# Nanobody design against RNA polymerase subunit omega

The target is DNA-directed RNA polymerase subunit omega from Planctomycetota.

Target sequence: MIEALKSDEIVNKVGGRFKLTALIQKRMLELMDGARPLIERDDRMTDLEVVIQEVLQDKLTIDYAASGLAEPE

Starting nanobody, numbered sequentially rather than by an antibody scheme: QVQLVESGGGLVQVGGSLRLSCVVSGSGLGYLWKGWYRQAPGKRREMVADIDDEDFKLYAGSVKGRFTISRDNAKKTSYLQMNNVKPEDTGVYYCRLEAEDVYWGQGTQVTVSS

Computed backbone of the complex, before any changes:
Amino acid sequence: MIEALKSDEIVNKVGGRFKLTALIQKRMLELMDGARPLIERDDRMTDLEVVIQEVLQDKLTIDYAASGLAEPE
Amino acid sequence: QVQLVESGGGLVQVGGSLRLSCVVSGSGLGYLWKGWYRQAPGKRREMVADIDDEDFKLYAGSVKGRFTISRDNAKKTSYLQMNNVKPEDTGVYYCRLEAEDVYWGQGTQVTVSS
């Protein structure tokens, strides 16, 4: 299943569980509407898996300073 | 009725700068996301930058450090500052508003010449 959602890595990268949830919902809607995935996608990946990988591979990135968030360590 | 009007597109040299604007009219004040997408000929539309109502900012990795999204809520306007542009930045740039529904502008052409 989506192992990355169970770890602190992605939550810390995005700046918290609530922002992560909002980011996922927004990006999944965009992918469902036909937006180009920012990572190389195979036919077996769900939209959720694509969003997770977009974040983990830094293809979808956060501006921590402008967002008032601390950079993850 | 909600309308999004982009402006600021045009021809820009590699390494140059361009600022796009998107004015929202006909809507209430609430929104979740304001953003910019782009579409090159023969390709699907791709996310470039987004900003939420709390200044949480997202960028595609290919533009991070070169593009900056901002907003002026009093003018109902979002901006995309494009710096150090590259040929791959060429395309039609659309503004997108996620509020009670999702709205798109008609697009503005950006062409990066060498």

All structures and binding effects described here are computed predictions, not measurements.

## Mutant 1: F to Y at position 56, Y to F at position 59

The predicted interface after these CDR2 swaps is more stable. Like F56, Y56 rests against target K19 and I62, but it trades target S67 and L69 for V14, hydrogen bonding to that residue's backbone. F59 keeps the backbone hydrogen bonds to target T61 while leaving target D63. Binder Y37 also gains a hydrogen bond to target R27.

The added hydroxyl at 56 may anchor the ring, although the swaps' effects cannot be separated. This mutant becomes the baseline.

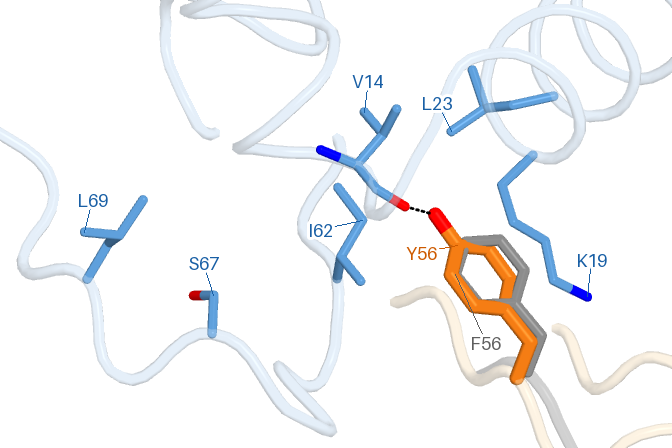
F to Y at position 56 near target V14, K19 and I62, with the old side chain gray, the new one orange and target residues blue. These views use one predicted model apiece and draw its polar contacts as dashes; the text counts only contacts that most of the models share.

## Mutant 2: Y to D at position 56, F to M at position 59

This change is predicted to hurt binding badly. D56 forms a salt bridge with target K19 and a hydrogen bond to the target's A65 backbone, but the ring's packing against target V14, K19 and I62 disappears. Binder D52 loses its own bridge to K19, and binder Y37 its bond to target R27. M59 preserves the backbone bonds, so the likelier cost is replacing a broad ring with a small charge. The baseline stays.

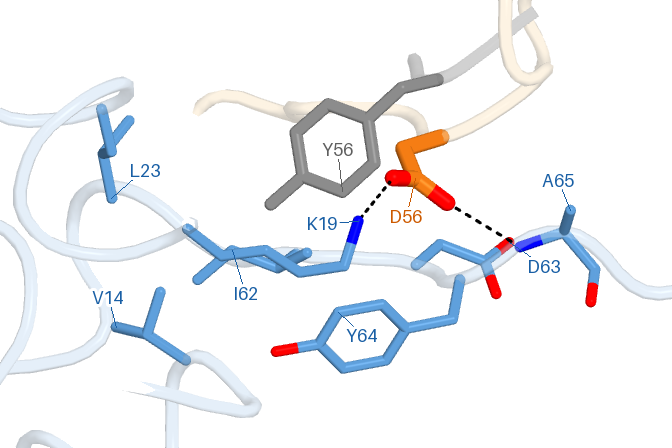
Y to D at position 56, with target V14, K19, I62 and A65.

## Mutant 3: D to K at position 50, Y to R at position 56

With K50 and R56, the binder likely ranks far below the baseline. No reliable complex emerges, so only the old contacts can guide us. In CDR2, D50 pairs with target K26 and Y56 lies against target K19. Both swaps put a positive charge beside a lysine, which suggests repulsion.

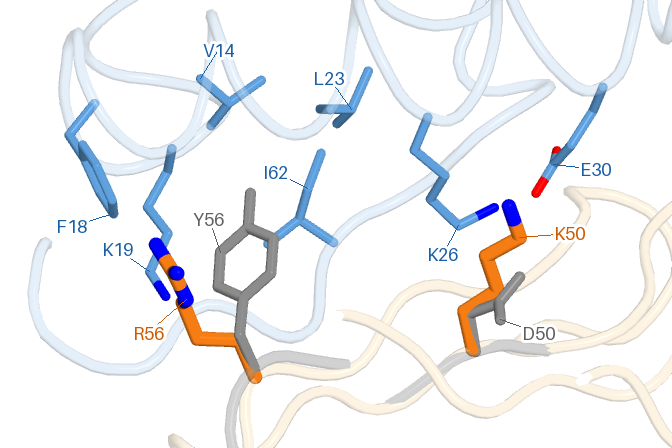
Y to R at position 56 and D to K at position 50, laid onto the baseline pose near target K19, K26 and E30.

## Mutant 4: D to Q at position 52, F to G at position 59, R to I at position 96

Predicted affinity after these swaps is greatly reduced, and the binder's placement is uncertain. In the baseline, D52 in CDR2 forms a salt bridge with target K19, as R96 in CDR3 does with target E30. Neutral replacements can make neither bridge. Glycine at 59 may also loosen the backbone that pairs with target T61.

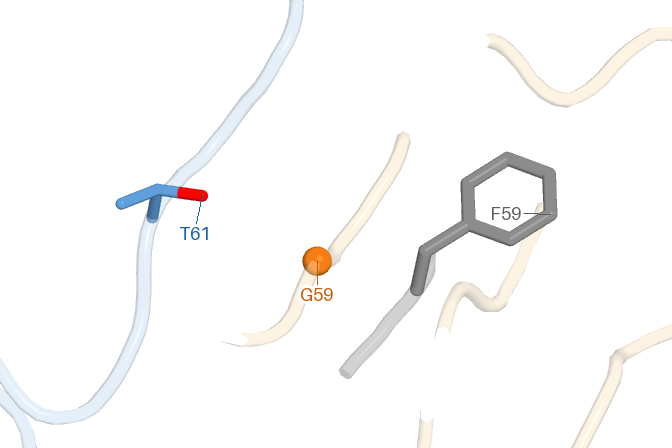
F to G at position 59, with target T61.

## Mutant 5: D to Q at position 52, L to M at position 58

The modelled interface is far less stable here, with no dependable binding geometry. Q52 again removes a charge facing target K19. Binder L58 normally nestles among target L23, K26, L60 and I62. Methionine is also hydrophobic, but longer and more flexible, so it may fit less snugly. Either swap could be responsible.

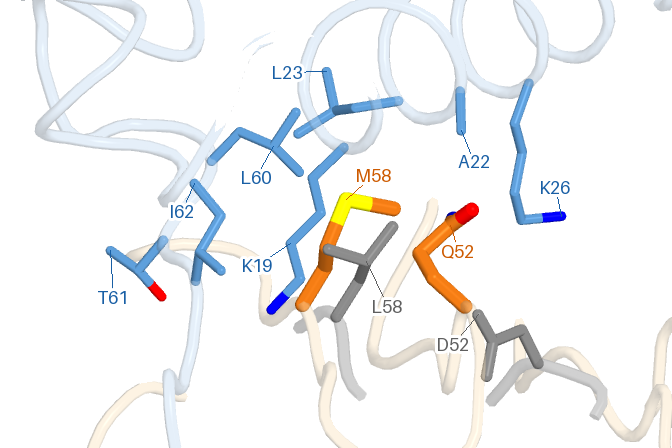
L to M at position 58 and D to Q at position 52, with target K19, L23, L60 and I62.

## Mutant 6: D to N at position 50, L to F at position 58, F to H at position 59

These swaps are expected to weaken binding severely, and the mutant has no trustworthy pose. N50 keeps roughly the shape of aspartate without the charge that attracts target K26. F58 may be too bulky for the space by target L23 and L60. H59 could still bond to target T61 through its backbone, so its role is unclear.

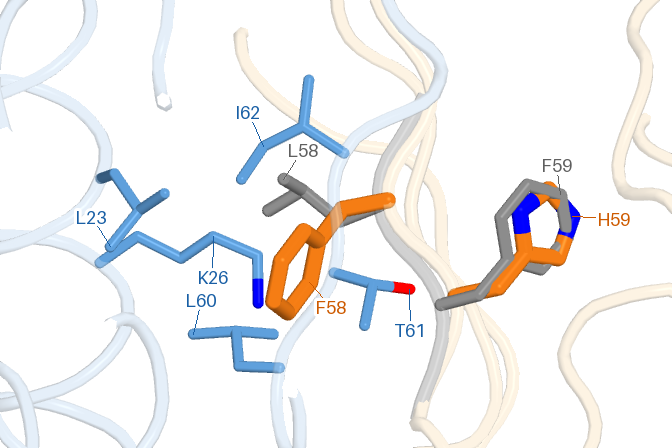
L to F at position 58 and F to H at position 59, laid onto the baseline pose near target L23, L60, T61 and I62.

## Mutant 7: W to E at position 33, L to V at position 58, R to K at position 96

This mutant likely ranks below the baseline as a binder. In CDR1, E33 lies against target K26 as the tryptophan did, and adds a salt bridge. K96 keeps the bridge to target E30 but not arginine's packing. The shorter V58 only grazes the hydrophobic patch that leucine fills.

Binder K57 gains a hydrogen bond to target A66, while binder Y37 loses target R27 and binder D50 no longer packs against target K26. The new polar contacts apparently fail to repay the lost packing.

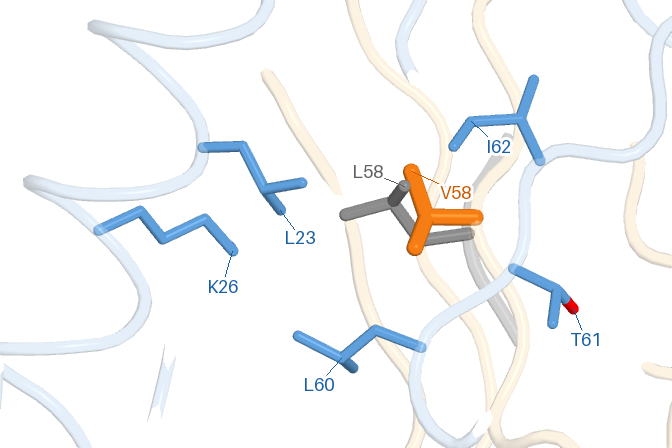
L to V at position 58, with target L23, K26, L60 and I62.

## Mutant 8: E to W at position 54, R to G at position 96

Computed affinity drops sharply, and no convincing complex forms. In the baseline, E54 in CDR2 pairs with target K19, and R96 with target E30. Neither tryptophan nor glycine is charged, so the likely problem is losing salt bridges at separate parts of the site.

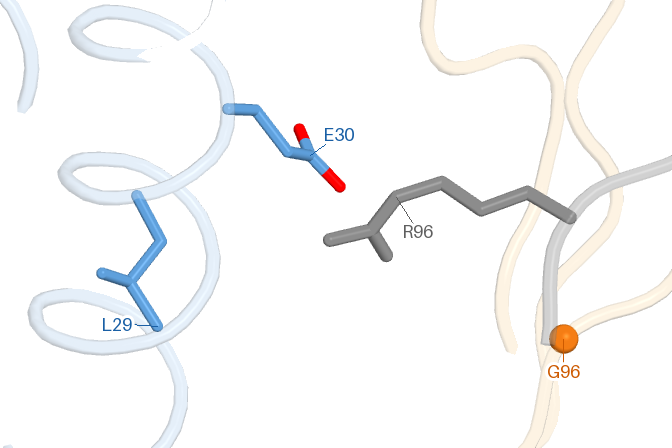
R to G at position 96, with target L29 and E30.

## Mutant 9: Y to I at position 56, K to I at position 57, E to L at position 98

The interface after these swaps is predicted to be much less stable, and its geometry is unresolved. I56 lacks the ring and hydroxyl that engage target V14. K57 binds target D63 through its backbone, which isoleucine could also do. L98, in CDR3, removes a negative charge near target E30, which should not hurt in itself. Suspicion therefore falls mainly on position 56.

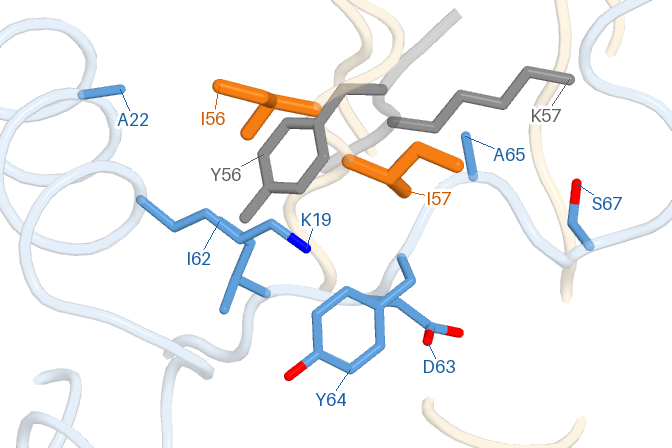
Y to I at position 56 and K to I at position 57, with target K19, I62 and D63.

## Mutant 10: D to S at position 50, Y to F at position 56, F to L at position 59

In the prediction, this combination hurts binding greatly. S50 hydrogen bonds to target E30 but gives up the bridge to target K26. Without its hydroxyl, F56 leaves target V14 and K19 for A22 and L23, while staying on I62. L59 picks up packing against target D63, and binder Y37 loses both target R27 and E30. These losses suggest a weaker hold on the target's helical surface.

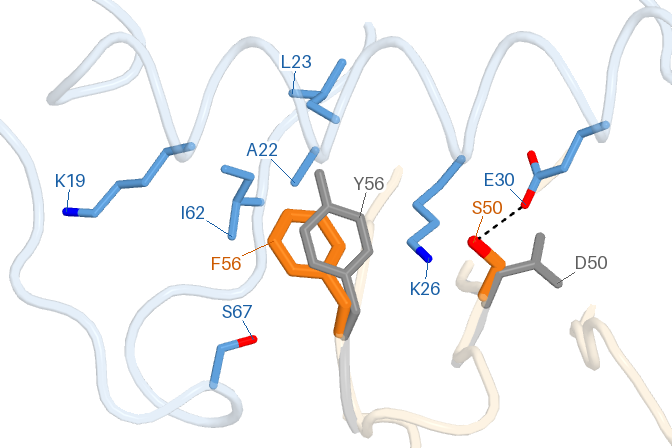
Y to F at position 56 and D to S at position 50, with the old binder laid onto the new pose near target L23, K26 and E30.

## Mutant 11: K to V at position 57, F to L at position 59, R to K at position 96

With V57, L59 and K96, the binder likely ranks above the baseline. V57 keeps the backbone pairing with target D63, and adds packing against target D63 and A66 and a backbone hydrogen bond to target S67. L59 holds target T61 and also reaches D63. K96 preserves the bridge to target E30. Binder Y37 loses target R27, and binder L58 loses target I62.

Valine favors extended backbones, and closer packing along this stretch may explain the gain. L59 and K96 have each appeared in a losing mutant, so context matters. All three swaps carry forward into the new baseline.

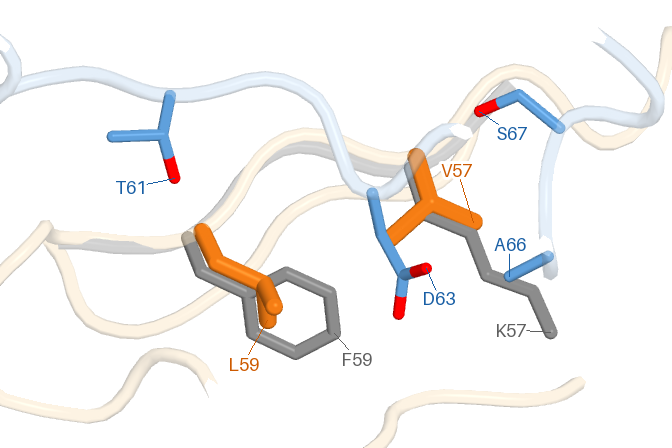
K to V at position 57 and F to L at position 59, with target T61, D63, A66 and S67.

## Mutant 12: D to L at position 52, D to N at position 55, Y to F at position 56

Expected affinity after these CDR2 swaps is much lower. L52 packs against target L23 and K26 instead of pairing with target K19, and binder E54 loses its bridge to K19 too. Where D55 only brushes target A66 and S67, N55 makes a backbone hydrogen bond to K19. F56 still packs well but cannot hydrogen bond to target V14. Extra hydrophobic contact seems a poor substitute for the charges around K19.

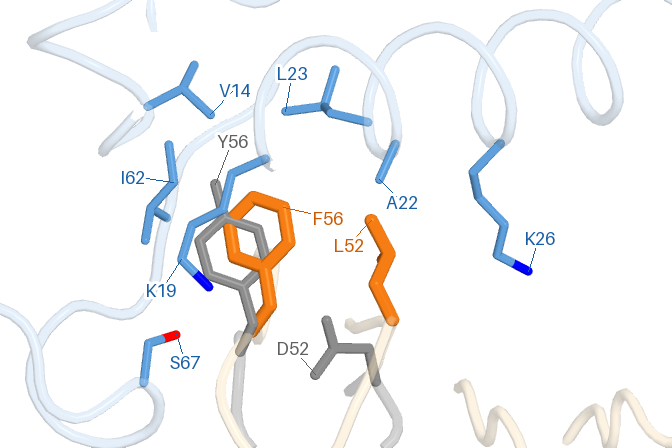
Y to F at position 56 and D to L at position 52, with target V14, K19, L23 and K26.

## Mutant 13: W to E at position 33, V to K at position 57, K to Y at position 96

The computed interface is far less stable. This time E33 touches target K26 without forming a salt bridge. K57 keeps the backbone bonds but loses valine's packing against target D63. Y96 hydrogen bonds to target K26 and abandons target E30, while binder L58 shifts from target L60 to I62. Losing the positive partner for E30 is a plausible major cost.

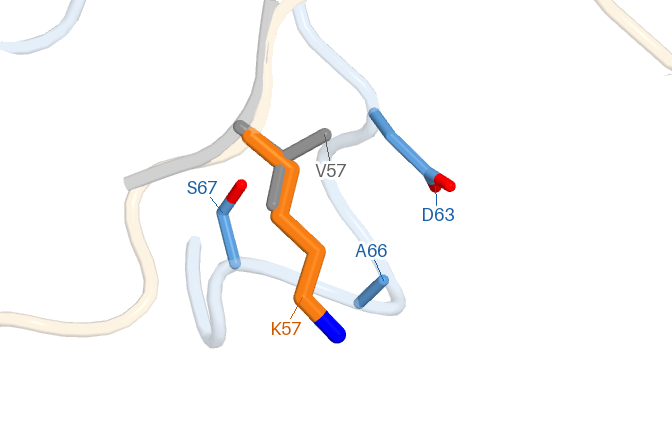
V to K at position 57, with target D63, A66 and S67.

## Mutant 14: Y to Q at position 56, L to G at position 58

This pair is predicted to damage binding heavily, leaving no well-defined pose. In the baseline, Y56 covers target V14, K19, I62 and L69, and L58 covers target L23, K26 and L60. Glutamine has no ring and glycine no side chain, so much of the hydrophobic contact presumably vanishes.

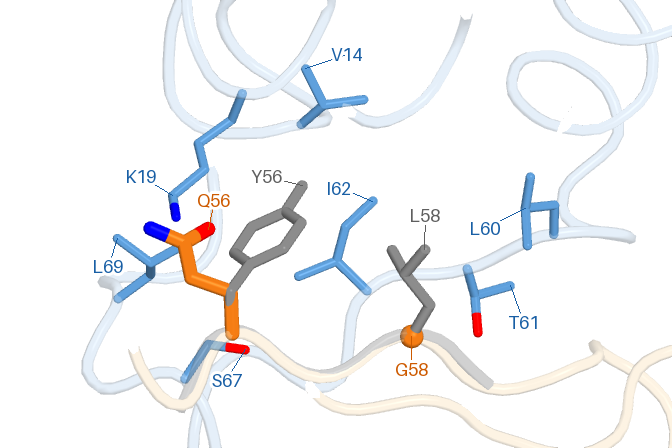
Y to Q at position 56 and L to G at position 58, laid onto the baseline pose near target V14, K19, L60 and I62.

## Mutant 15: D to S at position 52, L to H at position 58

With S52 and H58, the binder likely falls far below the baseline, and it cannot be placed with confidence. Serine cannot form the salt bridge to target K19. Histidine would push a polar ring against target L23 and L60, a surface that seems better suited to leucine.

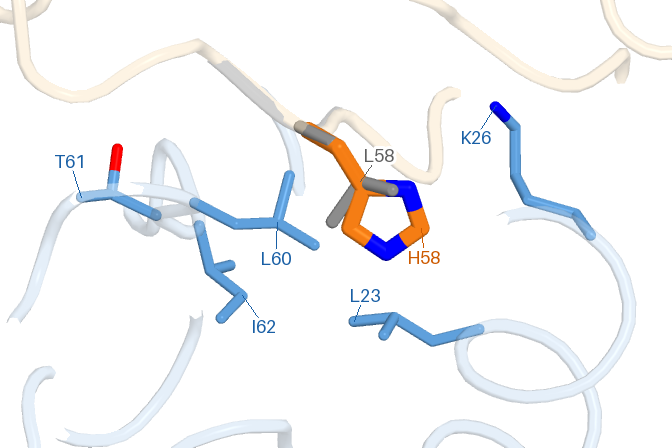
L to H at position 58, laid onto the baseline pose near target L23, K26 and L60.

## Mutant 16: W to D at position 33, L to K at position 59, E to L at position 98

Modelled affinity is reduced. D33 replaces tryptophan's packing on target K26 with a salt bridge. L98 makes the opposite trade, packing on K26 where the baseline's E98 forms a bridge. Binder K59 keeps leucine's contacts and adds a bridge to target D63. Binder R44 gains hydrogen bonds to the backbone of target G34 and A35, while binder L58 moves from target L60 to I62.

The contacts do not readily explain the loss, though exposed salt bridges often gain little because their charges must shed water.

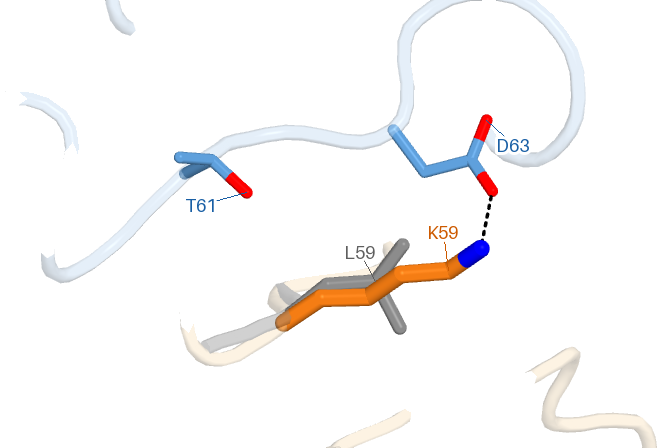
L to K at position 59, with target T61 and D63.

## Mutant 17: V to F at position 57, L to I at position 59

The predicted interface is much less stable, with no credible bound arrangement. V57 and L59 both pair with the target backbone and flank target D63. A large ring at 57 might crowd target A66, and isoleucine's branch near the backbone might disturb the fit by target T61. Both explanations are tentative.

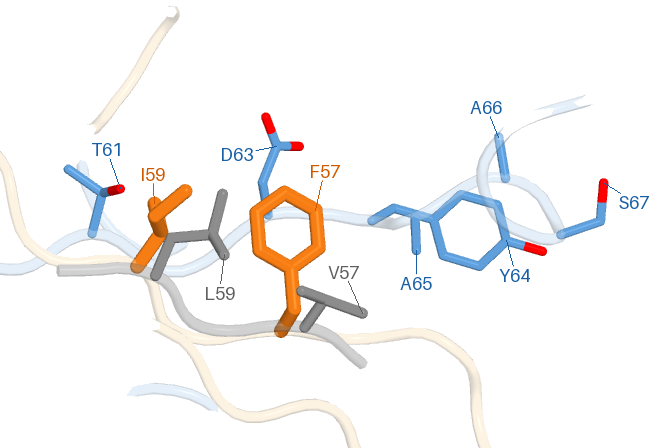
V to F at position 57 and L to I at position 59, with target T61, D63 and A66.

## Mutant 18: L to N at position 58, L to Q at position 59

These swaps are expected to hurt binding considerably, and the pose is unreliable. L58 lies against target L23, K26 and L60, and L59 against target D63. Both become polar amides. N58 is the likelier problem, since it would be buried against leucine side chains that offer no hydrogen bonds.

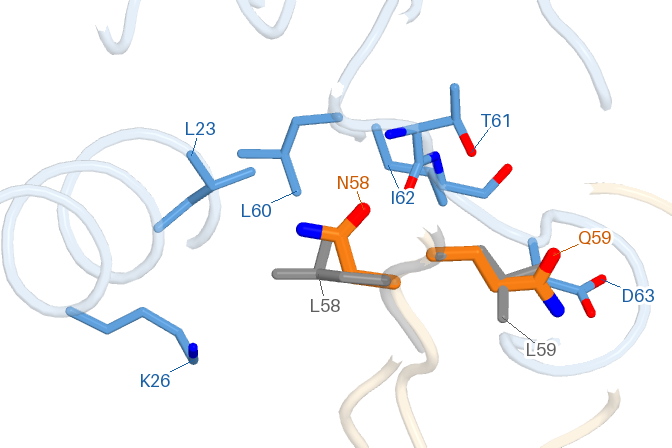
L to N at position 58 and L to Q at position 59, laid onto the baseline pose near target L23, L60 and D63.

## Mutant 19: D to G at position 50, D to N at position 55

With G50 and N55, the binder likely ranks far below the baseline. G50 makes no lasting contact, so aspartate's packing and salt bridge with target K26 are gone. N55 gains a hydrogen bond to the target's A66 backbone, and binder L58 regains target I62. The bridge appears to be worth more than these gains, even though D50 sits near the like charge of target E30.

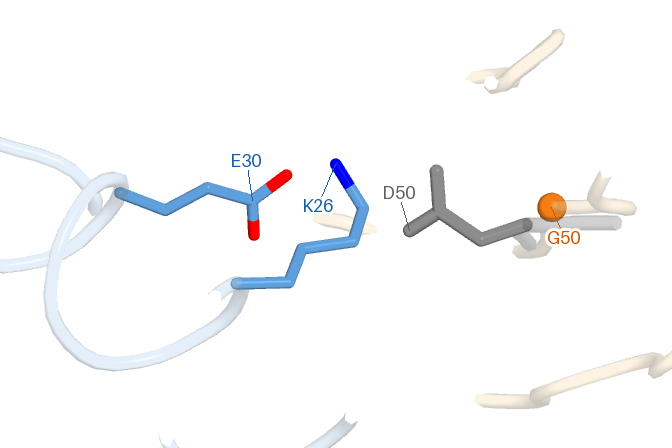
D to G at position 50, with target K26 and E30.

## The final design

The best design is mutant 11, which is predicted to bind far better than the starting nanobody, with a confidently modelled interface. Relative to the start, it carries F to Y at position 56, K to V at position 57, Y to L at position 59 and R to K at position 96.

Final sequence: QVQLVESGGGLVQVGGSLRLSCVVSGSGLGYLWKGWYRQAPGKRREMVADIDDEDYVLLAGSVKGRFTISRDNAKKTSYLQMNNVKPEDTGVYYCKLEAEDVYWGQGTQVTVSS

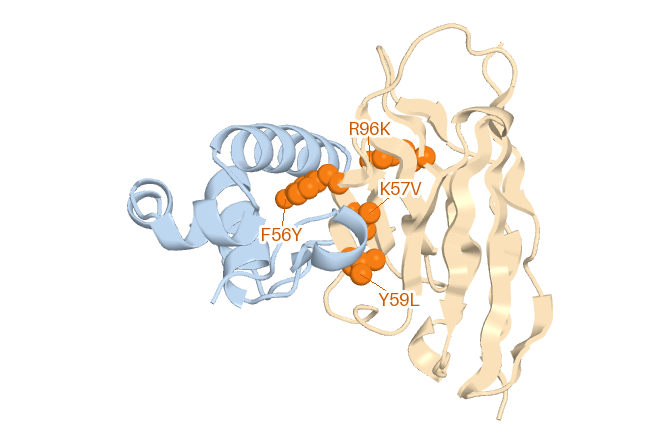
The whole final complex, with the target pale blue, the binder pale orange and side chains that differ from the start as orange spheres.

## What this target wants from a binder

The predictions favor a CDR2 that pairs backbone to backbone with target T61 and D63, with well-fitted hydrophobic side chains along it. Tyrosine at 56 supplies both a ring and a hydrogen bond to target V14. Valine at 57 and leucine at 59 flank target D63, and leucine at 58 fills the patch by target L23 and L60.

They also favor complementary charges around this core: binder D52 and E54 for target K19, binder D50 and E98 for target K26, and a positive residue at 96 for target E30. Binder W33 packs against K26. The framework contributes Y37 against target E30, M47 against target L60, and residues 44 to 46 against target R36, though none of these framework positions is varied.

Because every mutant combines swaps, the preference at each position is an inference. On that evidence, the predictions argue against removing the acids at 50 and 52, placing positive charges beside the target's lysines, replacing Y56 or L58, and giving up close packing just to add a salt bridge.